Designing a minibinder against a DUF2442 domain-containing protein

The target is a DUF2442 domain-containing protein, or possibly one domain of it. Its binding site combines a hydrophobic patch with a run of acidic side chains, and the binder is a helical miniprotein of 65 residues.

Target sequence: MYPSVKEVVPGDDYIISVVFDNGECGTLDMKPLLDFGVFQWIKDYDAFKRVRVAFDTIEWDCRVDLDPEYVYARCKAGKAA

Starting binder sequence: SAERAYKRKVYALLREIVKEYPNHTEEVLLEIMRRVVAKLTPEERRFFDFEKMYIMAESVIIQYQ

Modelled complex:
């Protein structure tokens, strides 16, 4: 079970700040994915910035989205400091 | 919403089905999509969009590679 994404804010260097509906927050670094398949579509920074919360997860205007379980797992790992 | 539930189900199916294939060629990706659609009810299938599901499938493969 994973919490829903409540807020997303695109930042510098392809890093996204994420807030979950359980109050947790974290960051998601998109750089490891950008050279592969459909994620190449958001390598353009203007495209990268056009991101929103959609159906409990993150979706870009170009229709690329992320598995919400993946988002939570990656954001949780990013918080471990 | 019904569309929210649909997307959750599709992601859950994709996470499991992609694991069954050692290689993710375009032909395999299309087969994965057919298997996902086969597991949907008629009501769920009204949300089906080929381009979107292709994007979702490729996204899952890349995220968990």
């Amino acid at each position: 079970m994973y919490p829903s994404v409540k807020e997303v804010v695109p930042g510098d260097d392809y890093i996204i700040s994420v807030v979950f509906d359980n109050g947790e927050c974290g960051t998601l670094d998109m750089k490891p994915l950008l050279d592969f398949g459909v994620f190449q579509w958001i390598k353009d920074y203007d495209a990268f910035k056009r991101v929103r919360v959609a159906f409990d997860t993150i979706e870009w205007d170009c229709r690329v989205d992320l598995d919400p379980e993946y988002v939570y797992a990656r954001c949780k790992a990013g918080k471990a400091a | 919403s019904a569309e929210r539930a649909y997307k959750r189900k599709v992601y859950a199916l994709l996470r499991e089905i992609v694991k069954e294939y050692p290689n993710h060629t375009e032909e395999v990706l299309l087969e994965i999509m057919r298997r996902v659609v086969a597991k949907l009810t008629p009501e769920e299938r009204r949300f089906f969009d080929f381009e979107k599901m292709y994007i979702m499938a490729e996204s899952v493969i890349i995220q968990y590679q």

The binder's first helix lies along target F55, D56, D65, D67 and E69. Its fourth helix covers target L33, the stretch from F36 to F39, W41, R63 and Y70. However believable they seem, all structures and binding effects here are computed, not measured. Each mutant is built on the running best, initially the starting design, and compared with it.

1. Q: What does V37I do in the binder's second helix? A: Predicted affinity stays about the same. Neither valine nor the slightly larger isoleucine makes lasting contact with the target, and the starting design remains the running best.

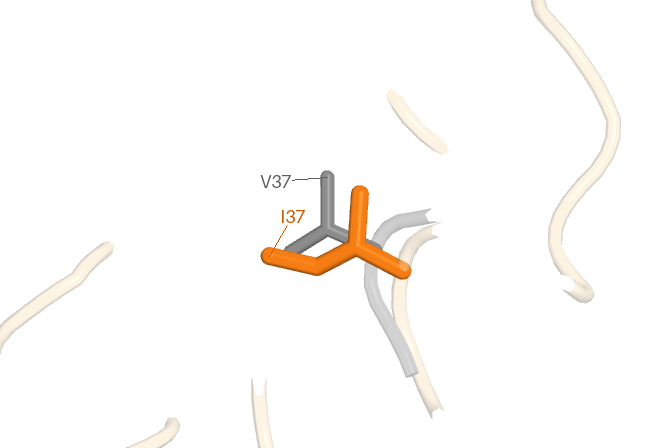
V37I, with the old side chain gray and the new one orange; target residues, blue in close-ups, are too distant to appear here. Throughout, dashed lines are the polar contacts of just the one model drawn; only those that persist from model to model count as bonds in the text.

2. Q: How does L29K+Q63L fare? A: It is predicted to strengthen binding. Binder Q63 rests against target F39, L66 and Y70 and hydrogen-bonds to the D67 backbone. Leucine gives up that bond but keeps the packing and also reaches target L33, while binder position 29 stays off the interface. A nonpolar side chain plausibly suits this hydrophobic patch, though neither change is tested alone. Both are carried forward.

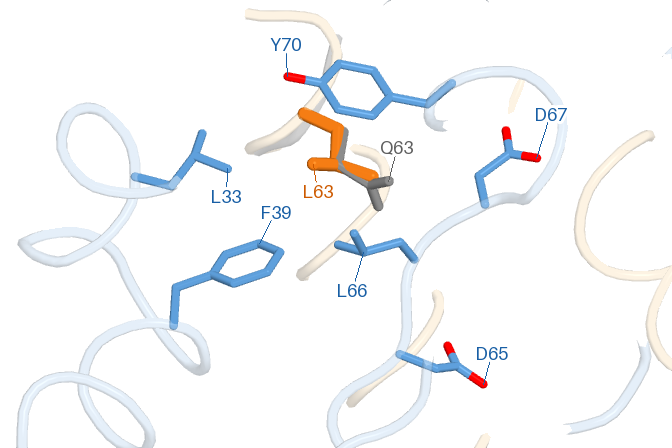
Q63L among target L33, F39, L66, D67 and Y70.

3. Q: What follows from L63Q+Y64Q? A: Predicted affinity decreases, and the pair is dropped. Binder Q63 regains its bond to the target D67 backbone but leaves L33, F39 and L66. Binder Y64 packs against and hydrogen-bonds to both target D67 and Y70, whereas Q64 holds on to nothing. Either loss could loosen this end of the helix.

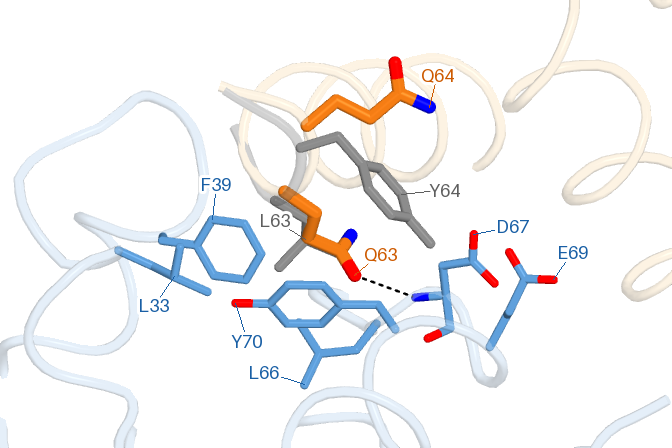
L63Q+Y64Q beside target L33, F39, L66, D67 and Y70.

4. Q: What about I62L+Y64Q? A: This mutant is computed to be unfavorable and is set aside. The tyrosine's contacts disappear again. Leucine at binder position 62 still meets target F36 and F39 but misses G37, and binder S59 slips off target F39. The shared Y64Q change is a likely contributor, but the cost of I62L cannot be separated from it.

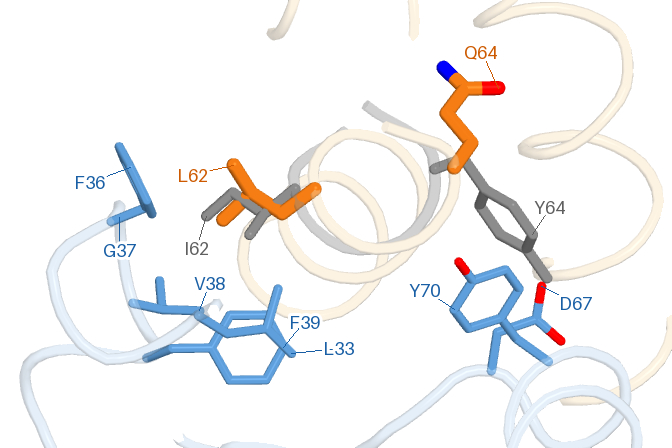
I62L+Y64Q with target F36, G37, F39, D67 and Y70.

5. Q: What is the effect of Y11K+R15H in the first helix? A: It is predicted to diminish binding. Binder Y11 hydrogen-bonds to target D65 and lies along D65 to P68; lysine replaces this with salt bridges to D65 and D67. Binder R15 forms salt bridges with target D67 and E69, while the shorter histidine offers only a hydrogen bond to D67. Binder R4 and K7 lose salt bridges too. The new ion pairs apparently do not cover these losses, and neither change is kept.

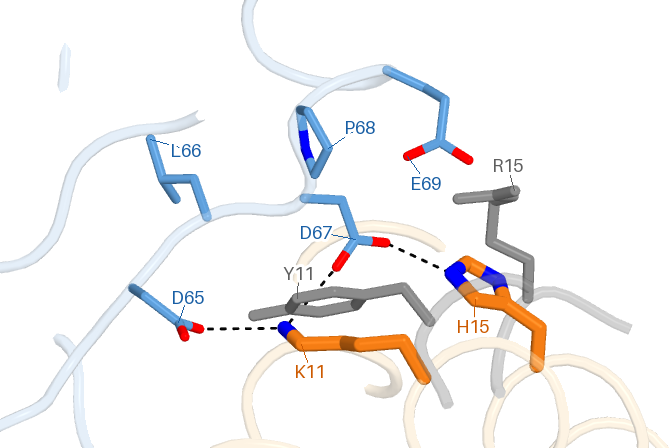
Y11K+R15H along target D65, L66, D67, P68 and E69.

6. Q: Where does K7R+L63Q leave the design? A: Predicted binding is essentially unchanged, so the running best stands. Arginine keeps binder K7's contacts with target F55 and D65 and adds a salt bridge to target E59. Binder Q63 trades most of leucine's packing for a hydrogen bond to target D67. The effects may cancel, or both may be small.

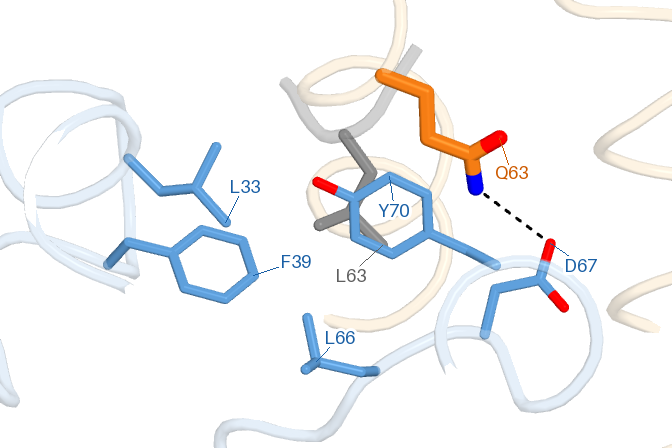
L63Q near target L33, F39, L66, D67 and Y70.

7. Q: How does the design respond to K52Q? A: The change is computed to be about neutral and is not adopted. Binder K52 forms salt bridges with target E59 and D65 and hydrogen-bonds to the R63 backbone, whereas glutamine only grazes R63. Binder R8 gains contact with target Y2. Salt bridges can contribute less than they appear to, since charged groups must shed water to pair, and that may apply here.

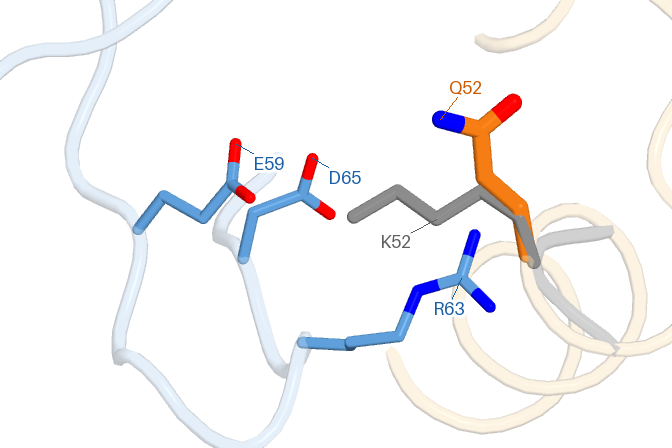
K52Q facing target E59, R63 and D65.

8. Q: What does A5E do? A: Predicted affinity increases, and E5 joins the running best. Neither residue has a persistent target contact. Binder S59 recovers a hydrogen bond to the target D65 backbone, but that bond also appears in mutants 3, 4 and 6, so the contacts do not explain the gain.

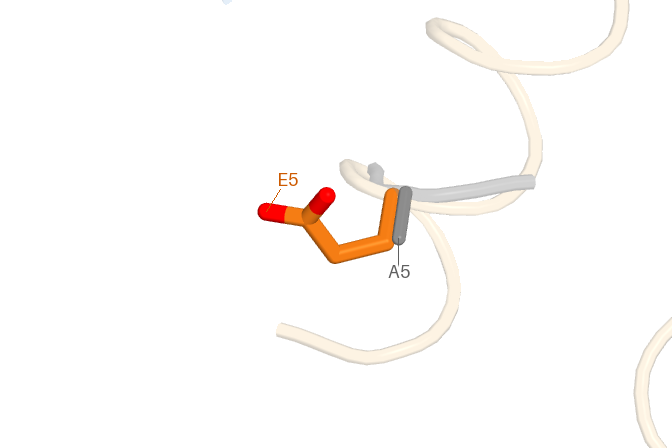
A5E, with no target residue near enough to draw.

9. Q: What happens with K52Q+E58Q? A: The pair is predicted to weaken binding and is discarded. Binder Q52 again loses the lysine's salt bridges, while Q58 keeps glutamate's packing against target G37 and V38 and its hydrogen bond to the V38 backbone. Contacts also shift elsewhere, with binder R8 losing its salt bridge to target D56. Since K52Q alone is about neutral in mutant 7, suspicion falls on removing the charge at position 58, or on the combination.

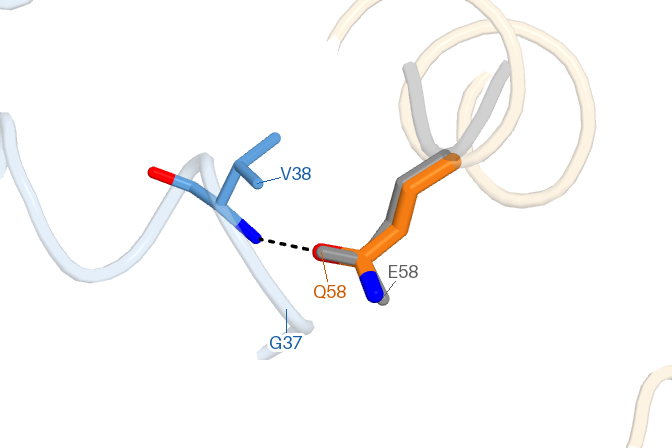
E58Q next to target G37 and V38.

10. Q: How does E58D+L63F compare? A: It is computed to be unfavorable, and the running best is retained. The shorter binder D58 still bonds to the target V38 backbone but touches F36 instead of G37. Binder F63 lies against target Y70 and A73, away from L33, F39 and L66. The ring may be too bulky for the space leucine fills, although either change could be responsible.

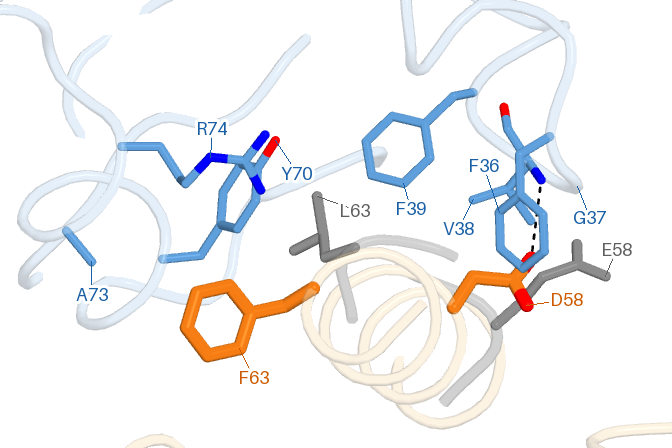
E58D+L63F with target F36, G37, V38, F39, Y70 and A73.

11. Q: What comes of K7E+E58M? A: Predicted affinity decreases sharply, and both changes are rejected. Binder E7 leaves target F55 and puts a negative charge beside D65, where lysine makes a salt bridge. Binder M58 touches target V38 but loses G37 and the backbone hydrogen bond. Charge repulsion and the loss of a polar contact are both plausible causes.

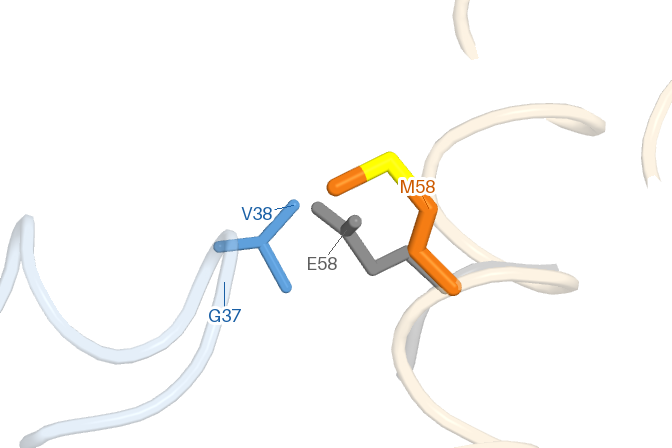
E58M beside target G37 and V38.

12. Q: What does T25S do in a binder loop? A: It leaves predicted binding much as it is. Neither threonine nor serine engages the target steadily, so removing a methyl group here seems to matter little. T25 stays.

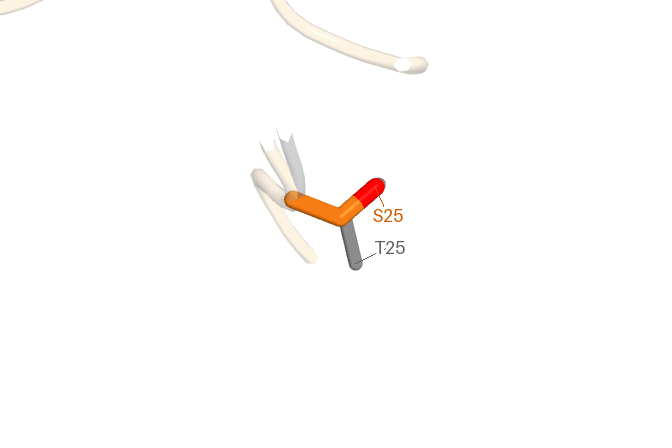
T25S, with no target residue within drawing range.

13. Q: How does Y64M fare? A: It is predicted to diminish binding, so tyrosine stays. Methionine preserves none of the packing or hydrogen bonds with target D67 and Y70, and binder I62 loses touch with target G37. This single change supports the reading of mutants 3 and 4: a ring bearing a hydroxyl seems to supply something that neither flexible replacement can.

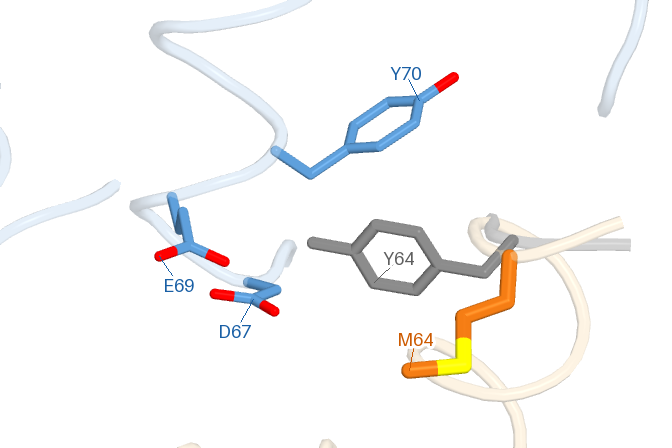
Y64M near target D67, E69 and Y70.

14. Q: What is the result of R4V? A: Predicted affinity decreases. Binder R4 packs against target F55 and D56, hydrogen-bonds to the F55 backbone and forms a salt bridge with D56. Valine retains only the F55 packing. Arginine's reach and charge probably both count, and it is kept.

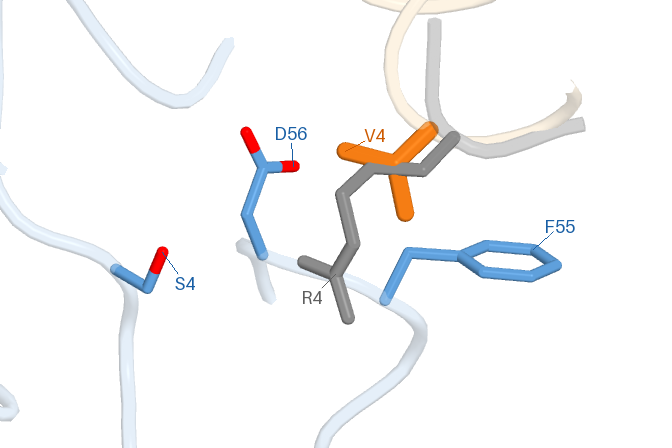
R4V with target S4, F55 and D56.

15. Q: What about R8L, one helical turn further on? A: The change is computed to be unfavorable and is not carried forward. Binder R8 also pairs with target D56, while leucine merely brushes target Y2 and P68. The likely problem is that a salt bridge is exchanged for almost no hydrophobic burial.

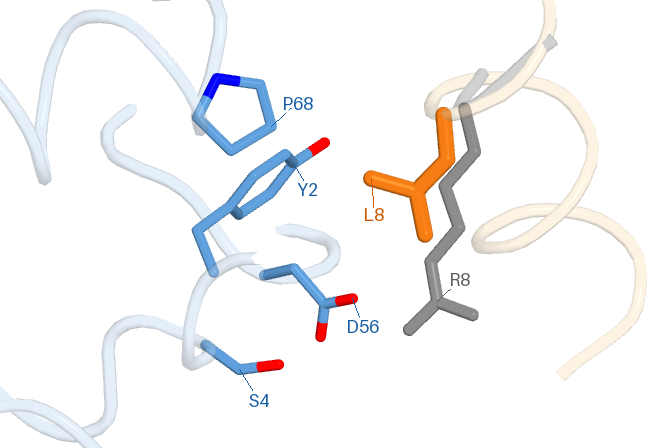
R8L among target Y2, S4, D56 and P68.

16. Q: What does I62E do? A: It is predicted to weaken binding, and isoleucine remains. Glutamate still touches target F36 and F39 but not G37, and nearby binder E58 loses both its G37 contact and its bond to the V38 backbone. A carboxylate is probably a poor partner for these aromatic rings, and it may also repel E58.

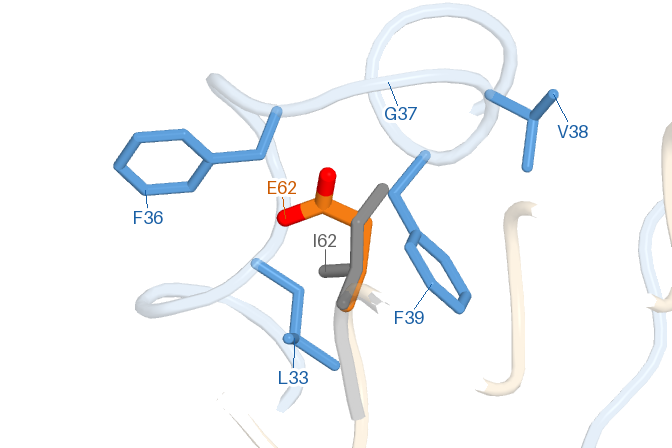
I62E against target L33, F36, G37, V38 and F39.

17. Q: How does the design respond to E58L? A: The change is computed to be strongly unfavorable and is discarded. Like methionine in mutant 11, leucine touches target V38 but loses G37 and the backbone hydrogen bond. Binder I55 also comes away from V38. Although valine is a hydrophobic neighbour, this spot seems to prefer a polar group that can meet the target's backbone.

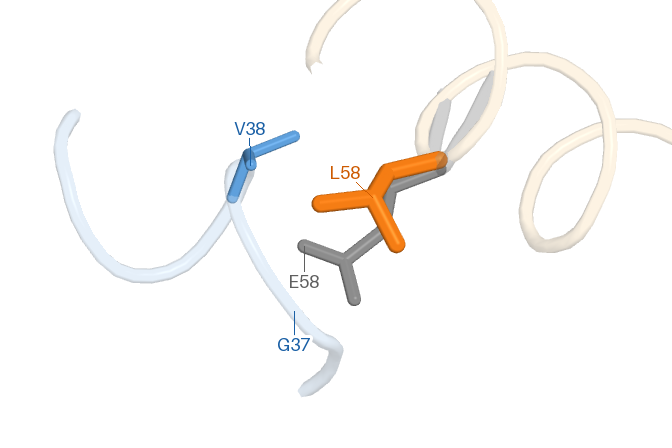
E58L alongside target G37 and V38.

18. Q: What happens with K7Y? A: It is predicted to boost binding, and Y7 enters the running best. Tyrosine keeps the contact with target F55 and gives up the salt bridge to D65. Binder L63 gains contact with target D67, but binder D49 and E51 lose their salt bridges to target R63, and binder E58 loses its bond to the V38 backbone. Aromatic packing against F55 may outweigh these losses, though the contacts alone do not establish that.

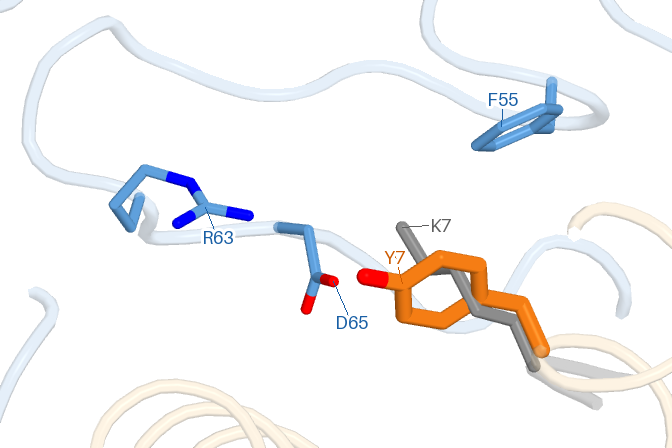
K7Y with target F55, R63 and D65.

19. Q: What is the effect of Y11R+K39L? A: Predicted affinity decreases, and the pair is left behind. Binder R11 forms a salt bridge with target D65 and touches P68 but loses tyrosine's packing against L66 and D67. Binder R4 also lets go of target F55, while binder position 39 stays clear of the target. As in mutant 5, a positive charge seems a poor substitute for the ring, though neither mutant isolates position 11.

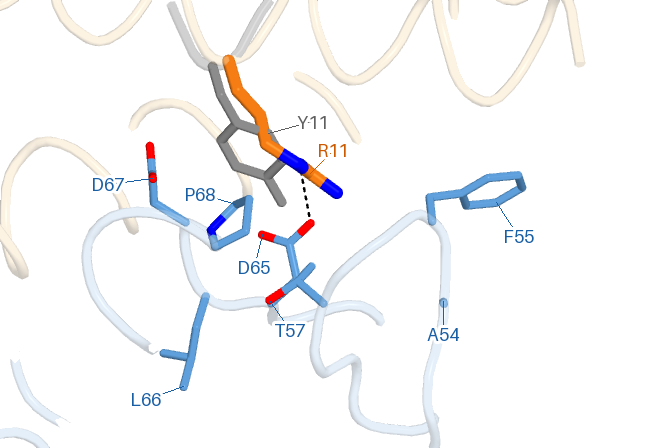
Y11R near target F55, D65, L66, D67 and P68.

The overall best is mutant 18, which carries A5E+K7Y+L29K+Q63L. It is predicted to bind far better than the starting design, and its interface is modelled with confidence.

Final binder sequence: SAEREYYRKVYALLREIVKEYPNHTEEVKLEIMRRVVAKLTPEERRFFDFEKMYIMAESVIILYQ

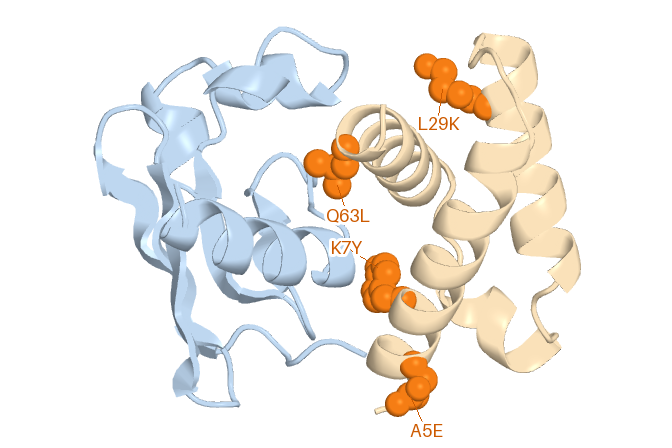
The final complex, with the target pale blue, the binder pale orange and side chains that differ from the start as orange spheres.

On the binder's first helix, the predictions favor a mixture of arginines and aromatic rings. R4 and R8 pair with target D56, and replacing either with a nonpolar residue lowers predicted affinity. Tyrosine is preferred to lysine at position 7, beside target F55. Binder Y11 along target D65 to P68 and binder R15 beside target D67 and E69 also look worth keeping, though that evidence comes from paired changes.

On the fourth helix, the predictions favor glutamate at 58 beside target G37 and V38, isoleucine at 62 against target F36 and F39, and tyrosine at 64 against target D67 and Y70. Leucine at 63 appears to suit the hydrophobic patch, with less certain credit. Binder I55 and S59 sit in the interface but are untested, and K52's salt bridges seem dispensable when it alone is changed. Away from the interface, E5 is favored for reasons the contacts do not reveal.

The predictions argue most strongly against a hydrophobic residue at binder position 58. They also discourage an acid at 62 and probably at 7, and the replacement of Y64, and probably Y11, with a flexible side chain.